# Mutating a nanobody against a Paracoccaceae acyltransferase

Target acyltransferase, possibly a single domain: MSSGADFTADGTGRALFFGNNVQVNSGVHLDHSGMLSIGNHTLISEGALIYTHDHGLDPRSSPTLCDKTIGENVWIGARSIIMASCTEIGKGAVIAAGSVVTRNIPAGAVVAGIPAKILYIRSERAKNHLTKEI

Starting nanobody (VHH): EVQLVESGGGLVQPGGSLRLSCTTSTSISSLFRTGWYRQAPGKQRELVASIEKFGWIEYADSMKGRFTISRDNARNTVFLEMNNLTTEDTAVYYCNADRITSADTLDKYWGQGTQVTVSS

The site on the target combines hydrophobic residues, including W75, V94, V110, L119 and Y120, with a basic loop running from R122 to L130. Numbering is sequential along each chain and follows no antibody scheme. Every structure and outcome here is predicted, and none comes from an experiment.

Each step mutates the parent sequence, the best nanobody so far, and is compared with it. Mutations carry forward only when the variant becomes the new parent.

## Step 1

Binder F32 rests against target V94, V110 and Y120, E52 bonds with target Y120 and R122, and the Y59 backbone hydrogen-bonds to target R125. What does F32->P/E52->L/Y59->K do?

Result: Predicted affinity decreases sharply, and no reliable complex emerges. Losing both an aromatic contact and the salt bridge to target R122 is a plausible cause.

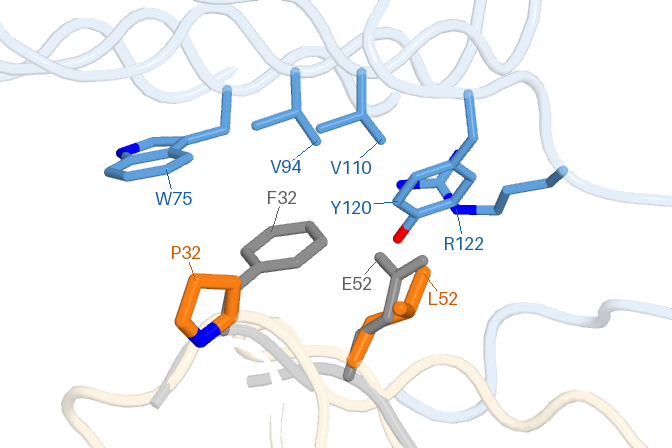
F32->P/E52->L laid onto the parent's pose, with old side chains gray, new ones orange and target residues, including V94, V110, Y120 and R122, blue. Dashes in these pictures mark polar contacts in a single prediction; some don't hold up in repeat predictions, and the text doesn't count them.

## Step 2

Binder I57 pairs its backbone with that of target K127 and leans on target H129. What happens when it changes alongside F32 and E52 in F32->H/E52->W/I57->Y?

Result: There is a large decrease in predicted affinity, with the binder's placement uncertain. Histidine may be too polar for the target's valines, and tryptophan cannot form a salt bridge.

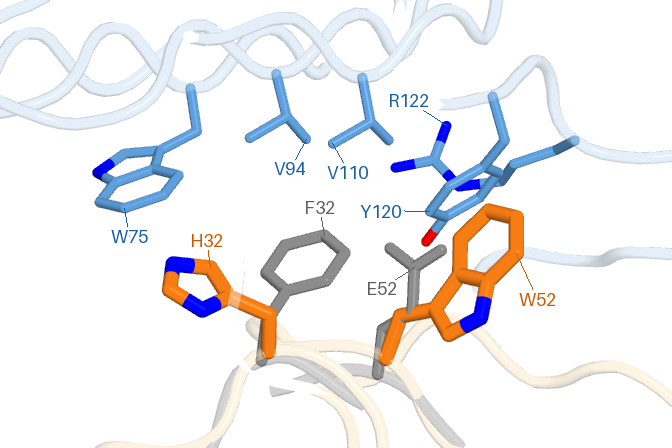
F32->H/E52->W overlaid on the parent's pose near target V94, V110, Y120 and R122.

## Step 3

In CDR3, S102 grazes target A97 and G113, while L106 lies against target L119 and Y120. How does F32->D/S102->R/L106->F fare?

Result: Predicted affinity decreases steeply, leaving no trustworthy contacts to inspect. A charge facing the target's valines is probably costly, although either CDR3 mutation could contribute.

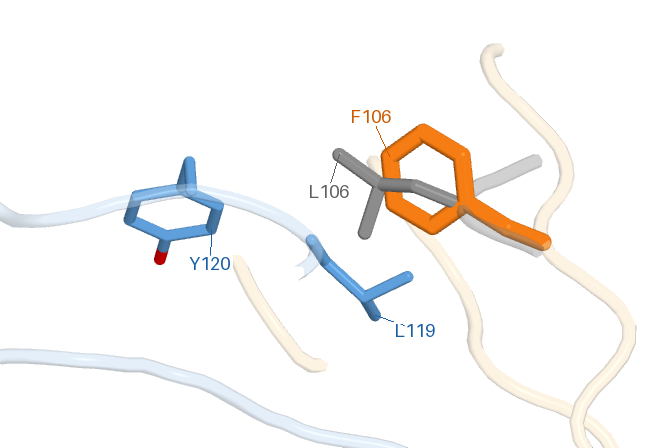
L106->F overlaid on the parent's pose beside target L119 and Y120.

## Step 4

S102->K/L106->E changes the same CDR3 pair and leaves binder F32 in place. What follows?

Result: Predicted affinity decreases greatly, and the binding mode is unresolved. Glutamate likely suits target L119 and Y120 poorly compared with nonpolar leucine, though its effect cannot be separated from the lysine's.

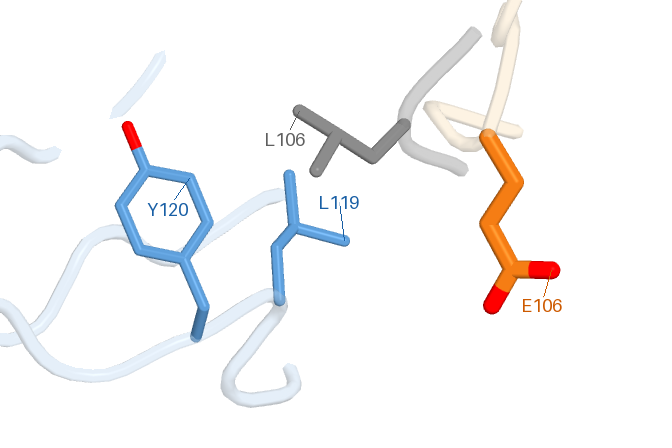
L106->E beside target L119 and Y120.

## Step 5

Binder W56 lies across target R122, A126, K127 and N128, D104 forms a salt bridge with target K117, and T105 brushes target L119. What is the effect of W56->Y/D104->S/T105->E?

Result: A large decrease in predicted affinity comes with no dependable structure. Tyrosine may cover the target loop less fully than tryptophan, but the CDR3 mutations could also matter.

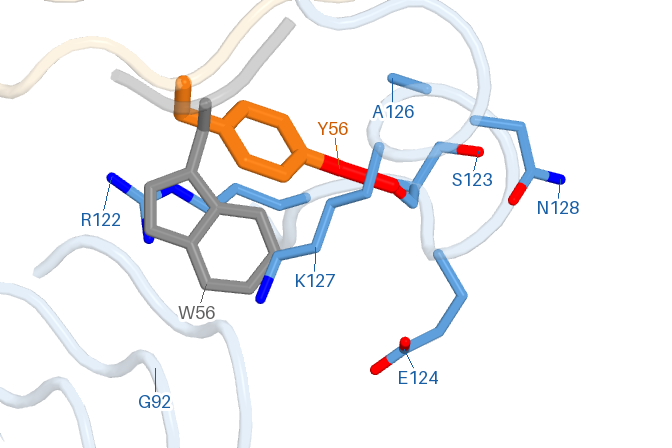
W56->Y with target R122, A126, K127 and N128.

## Step 6

Binder K53 has no lasting contact, while D104 and T105 face target K117 and L119. How does K53->Q/D104->G/T105->R compare?

Result: Predicted affinity increases, and this variant becomes the parent sequence. Q53 still has no steady partner, G104 skims target A112, G113 and L119, and R105 brushes target L119. Binder I100 gains a contact with target A96. The salt bridge to target K117 thus appears dispensable. Glycine may let CDR3 settle closer, though no mutation is tested alone.

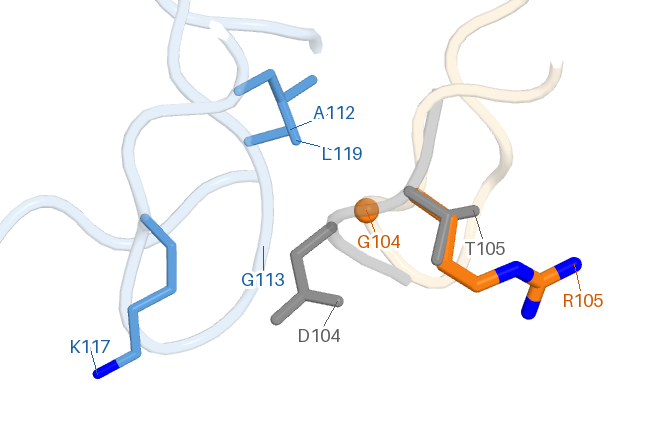
D104->G/T105->R near target A112, G113, K117 and L119.

## Step 7

Binder E52 and E58 form salt bridges with target R122 and R125 and hydrogen bonds with target Y120 and S123, respectively. What does E52->D/E58->D do?

Result: Predicted affinity decreases sharply, and the binder cannot be placed reliably. Aspartate keeps the charge but is one methylene shorter, which suggests that reach matters at one or both positions.

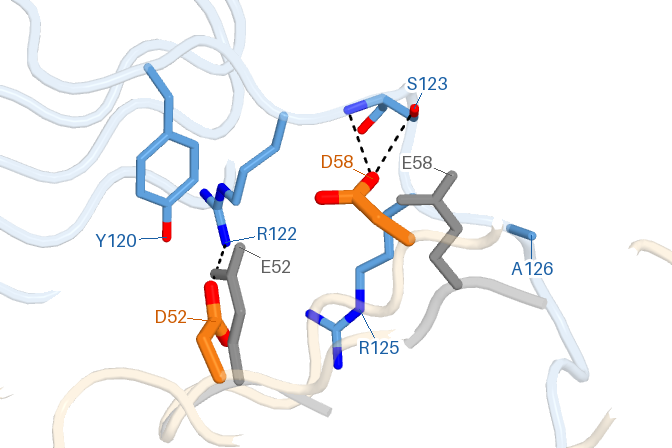
E52->D/E58->D with target Y120, R122, S123 and R125.

## Step 8

Binder F54 sits against target W75, and E58 engages target S123, R125 and A126. What comes of F54->L/E58->I?

Result: The decrease in predicted affinity is large, with no convincing complex. Aliphatic side chains replace an aromatic ring and a salt-bridging acid, and either loss could be responsible.

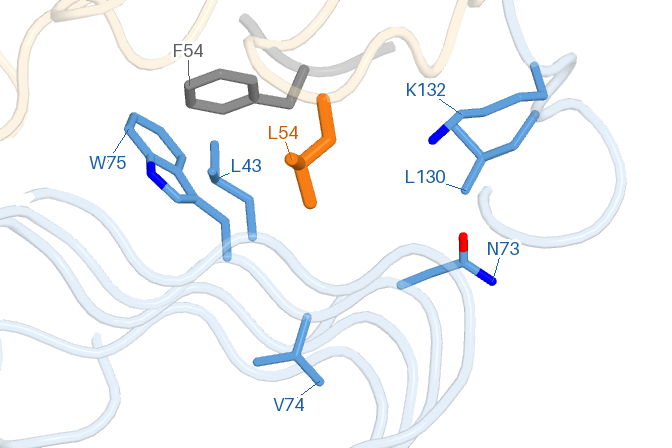
F54->L near target L43, N73, W75 and L130.

## Step 9

Binder R33 rests on target Y120, G55 shares a backbone hydrogen bond with target H129, and R105 grazes target L119. How does R33->Q/G55->L/R105->K fare?

Result: Predicted affinity decreases. L55 keeps the backbone bond and adds a contact with target L130, but Q33 hardly reaches target Y120 and K105 has no steady partner. The lost packing may outweigh the gain, or the loop may prefer glycine's flexibility.

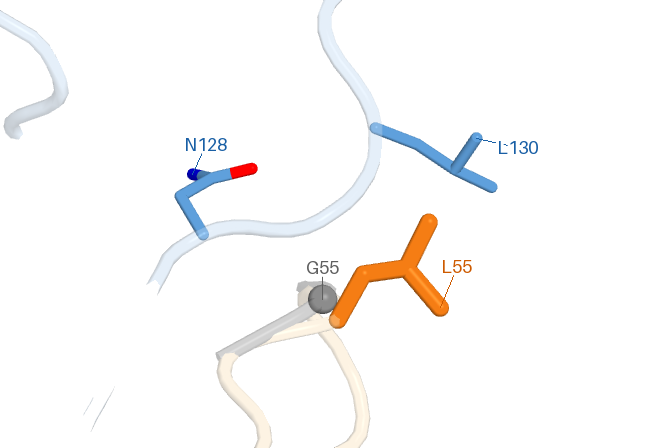
G55->L beside target N128 and L130.

## Step 10

Binder L31 makes no consistent contact, whereas I100 nestles against target A96 and L119. What happens with L31->F/I100->L?

Result: The pair decreases predicted affinity. F31 finds no steady partner, L100 keeps target A96 but trades target L119 for V110, and binder R33 gains a hydrogen bond to target Y120. Isoleucine's shape may fit this patch better.

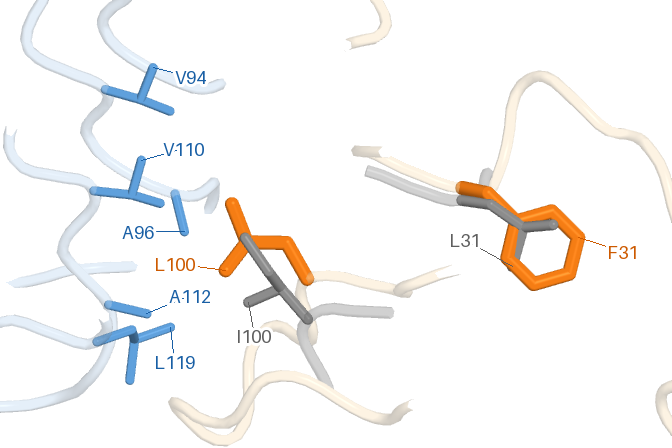
L31->F/I100->L with target V94, A96, V110 and L119.

## Step 11

Binder R33 contacts target Y120, I100 contacts target A96 and L119, and R105 just reaches that same leucine. What does R33->S/I100->V/R105->Y bring?

Result: Predicted affinity decreases steeply, and the arrangement of the complex is uncertain. The shorter serine and valine probably give up packing, while the tyrosine's role is unclear.

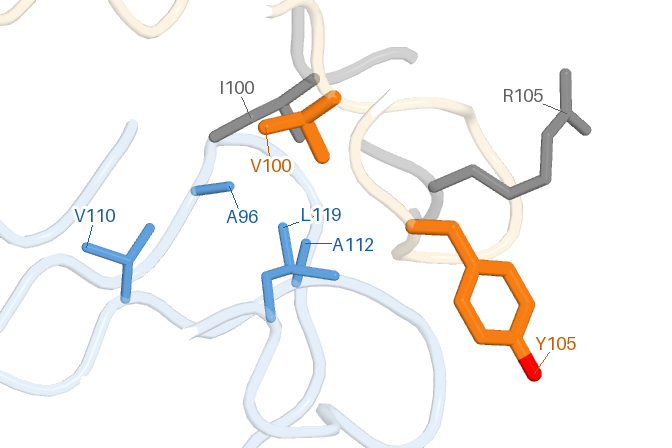
I100->V/R105->Y overlaid on the parent's pose near target A96, V110, A112 and L119.

## Step 12

Binder E52 bonds with target Y120 and R122, W56 spans target G92 and the basic loop, and G104 skims target A112, G113 and L119. What follows from E52->L/W56->Q/G104->H?

Result: Predicted affinity decreases greatly, with no clear binding mode. Removing both the acid and the ring that meet target R122 is a likely cause, and histidine may crowd CDR3.

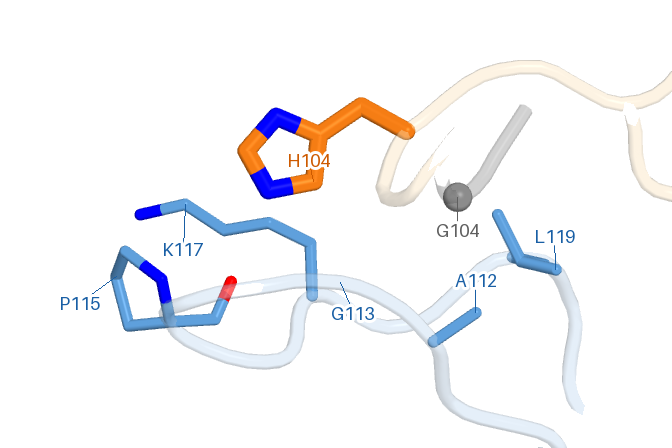
G104->H overlaid on the parent's pose near target A112, G113, K117 and L119.

## Step 13

Neither L31 nor Q53 of the binder touches the target consistently. What is the effect of L31->F/Q53->P?

Result: An increase in predicted affinity makes this the new parent sequence. F31 still lacks a steady contact, and P53 lightly touches target W75. The backbone of binder F54 gains a hydrogen bond to target N128, while binder F32 loses its contact with target Y120. Proline may hold CDR2 in a favorable shape. L31->F also appears in the losing step 10, but neither step isolates it.

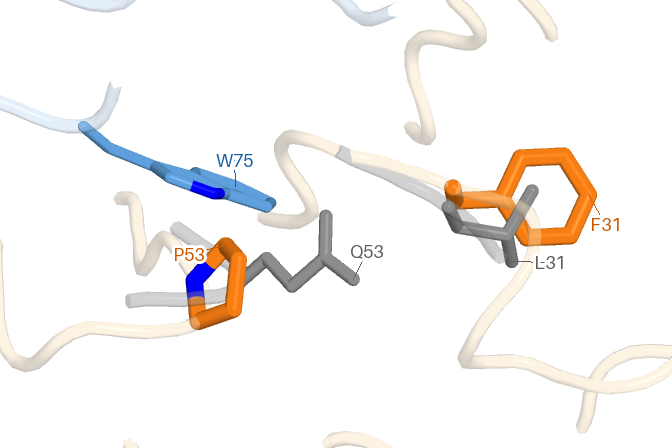
L31->F/Q53->P with target W75.

## Step 14

Binder W56 covers target G92 and much of the basic loop, where E58 pairs with target R125. How does W56->T/E58->R compare?

Result: Predicted affinity decreases sharply, and no reliable placement is found. Threonine offers far less surface than tryptophan, and the new arginine probably repels target R125.

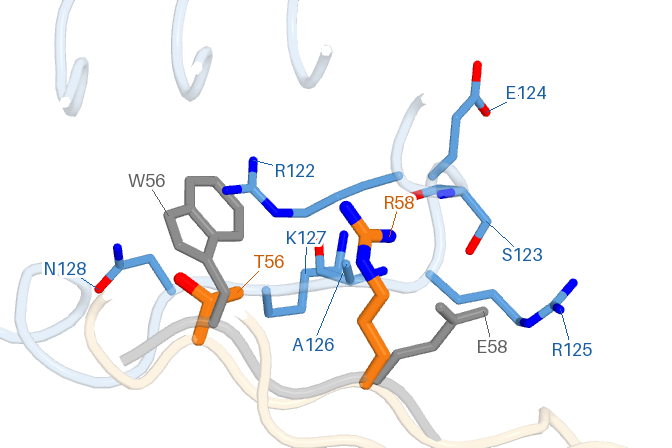
W56->T/E58->R overlaid on the parent's pose along target R122 to N128.

## Step 15

Binder F54 lies against target L43 and W75, W56 against the basic loop, and I57 against target H129. What does F54->V/W56->Y/I57->D do?

Result: There is a large decrease in predicted affinity. Y56 touches the same residues as the tryptophan, but V54 retains only target W75, and D57 keeps its backbone bond to target K127 while losing target H129. The backbone of binder G55 gains a hydrogen bond to that histidine. Elsewhere, binder E52 loses its bond to target Y120, and L106 loses target L119. Smaller CDR2 side chains seem to loosen the wider interface.

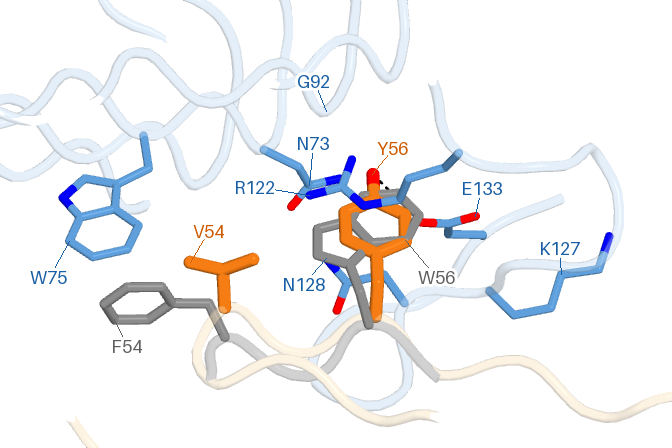
F54->V/W56->Y near target W75, G92, R122, K127 and N128.

## Step 16

With binder F54 on target L43 and W75, and I57 on target H129, what comes of F54->D/I57->V?

Result: Predicted affinity decreases steeply, leaving the new contacts undetermined. Aspartate is probably a poor match for the hydrophobic patch, and valine may cover less of the histidine.

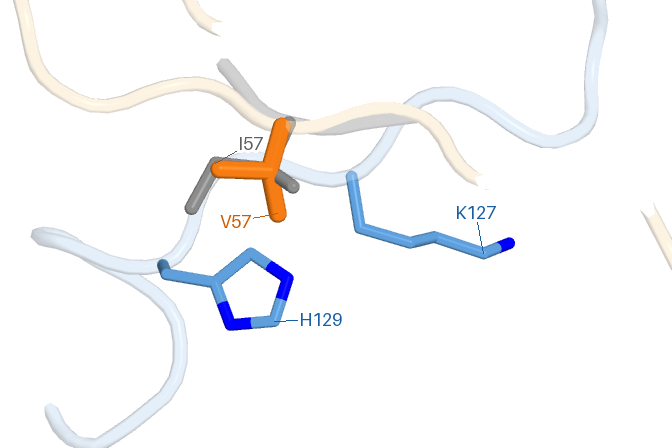
I57->V overlaid on the parent's pose beside target K127 and H129.

## Step 17

Binder F54 contacts target L43 and W75, Y59 now only grazes target R125, and G104 skims target A112, G113 and L119. How does F54->L/Y59->R/G104->S fare?

Result: The variant greatly decreases predicted affinity and yields no dependable complex. Every variant lacking F54 does much worse, which suggests that its ring matters, though other mutations always accompany its loss.

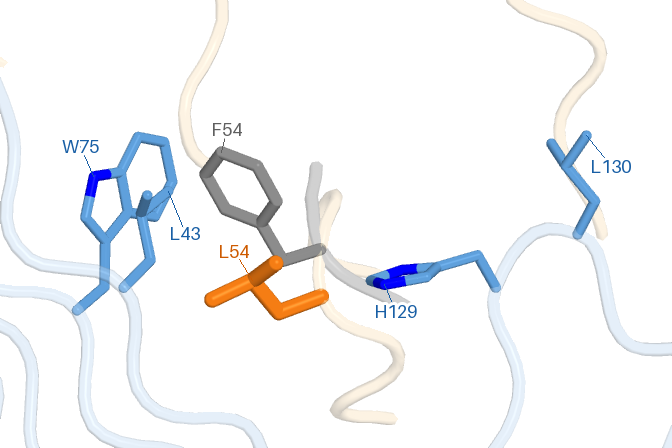
F54->L with target L43, W75, H129 and L130.

## What the target wants from a binder

The best design overall comes from step 13: EVQLVESGGGLVQPGGSLRLSCTTSTSISSFFRTGWYRQAPGKQRELVASIEPFGWIEYADSMKGRFTISRDNARNTVFLEMNNLTTEDTAVYYCNADRITSAGRLDKYWGQGTQVTVSS

Relative to the start, it carries L31->F/K53->P/D104->G/T105->R. Its predicted affinity is far higher, and its interface is modelled with moderate confidence.

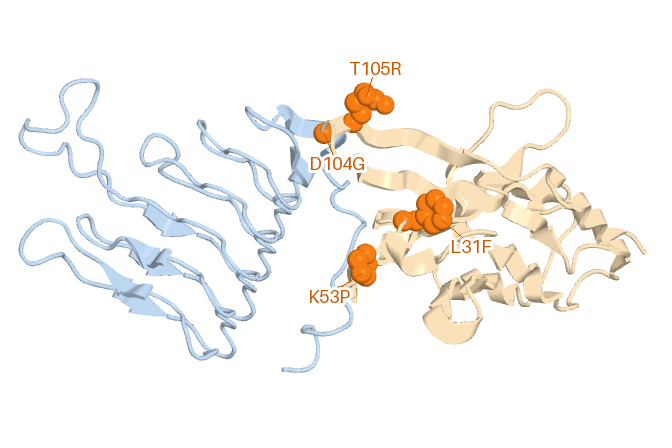
The whole final complex, with the target pale blue, the binder pale orange and side chains that differ from the start as orange spheres.

The predictions favor a CDR2 that runs along the target's basic loop. Glutamates at binder positions 52 and 58 reach target R122 and R125, while W56 supplies a broad ring and F54 covers target L43 and W75. Binder G55 and I57 pair their backbones with target H129 and K127, and the isoleucine adds nonpolar packing.

Elsewhere they favor close packing on the hydrophobic surface: binder F32 on target W75, V94 and V110, I100 on target A96 and L119, L106 on target L119 and Y120, and the long R33 side chain on target Y120. The predicted gains come around this core, in combinations that include proline at binder position 53 and glycine at 104.

Because mutations always come in groups, each preference is an inference. Taken together, the predictions argue against shortening, neutralizing or reversing the two glutamates, shrinking F54 or W56, and putting charges at binder positions 32, 54, 57 or 106.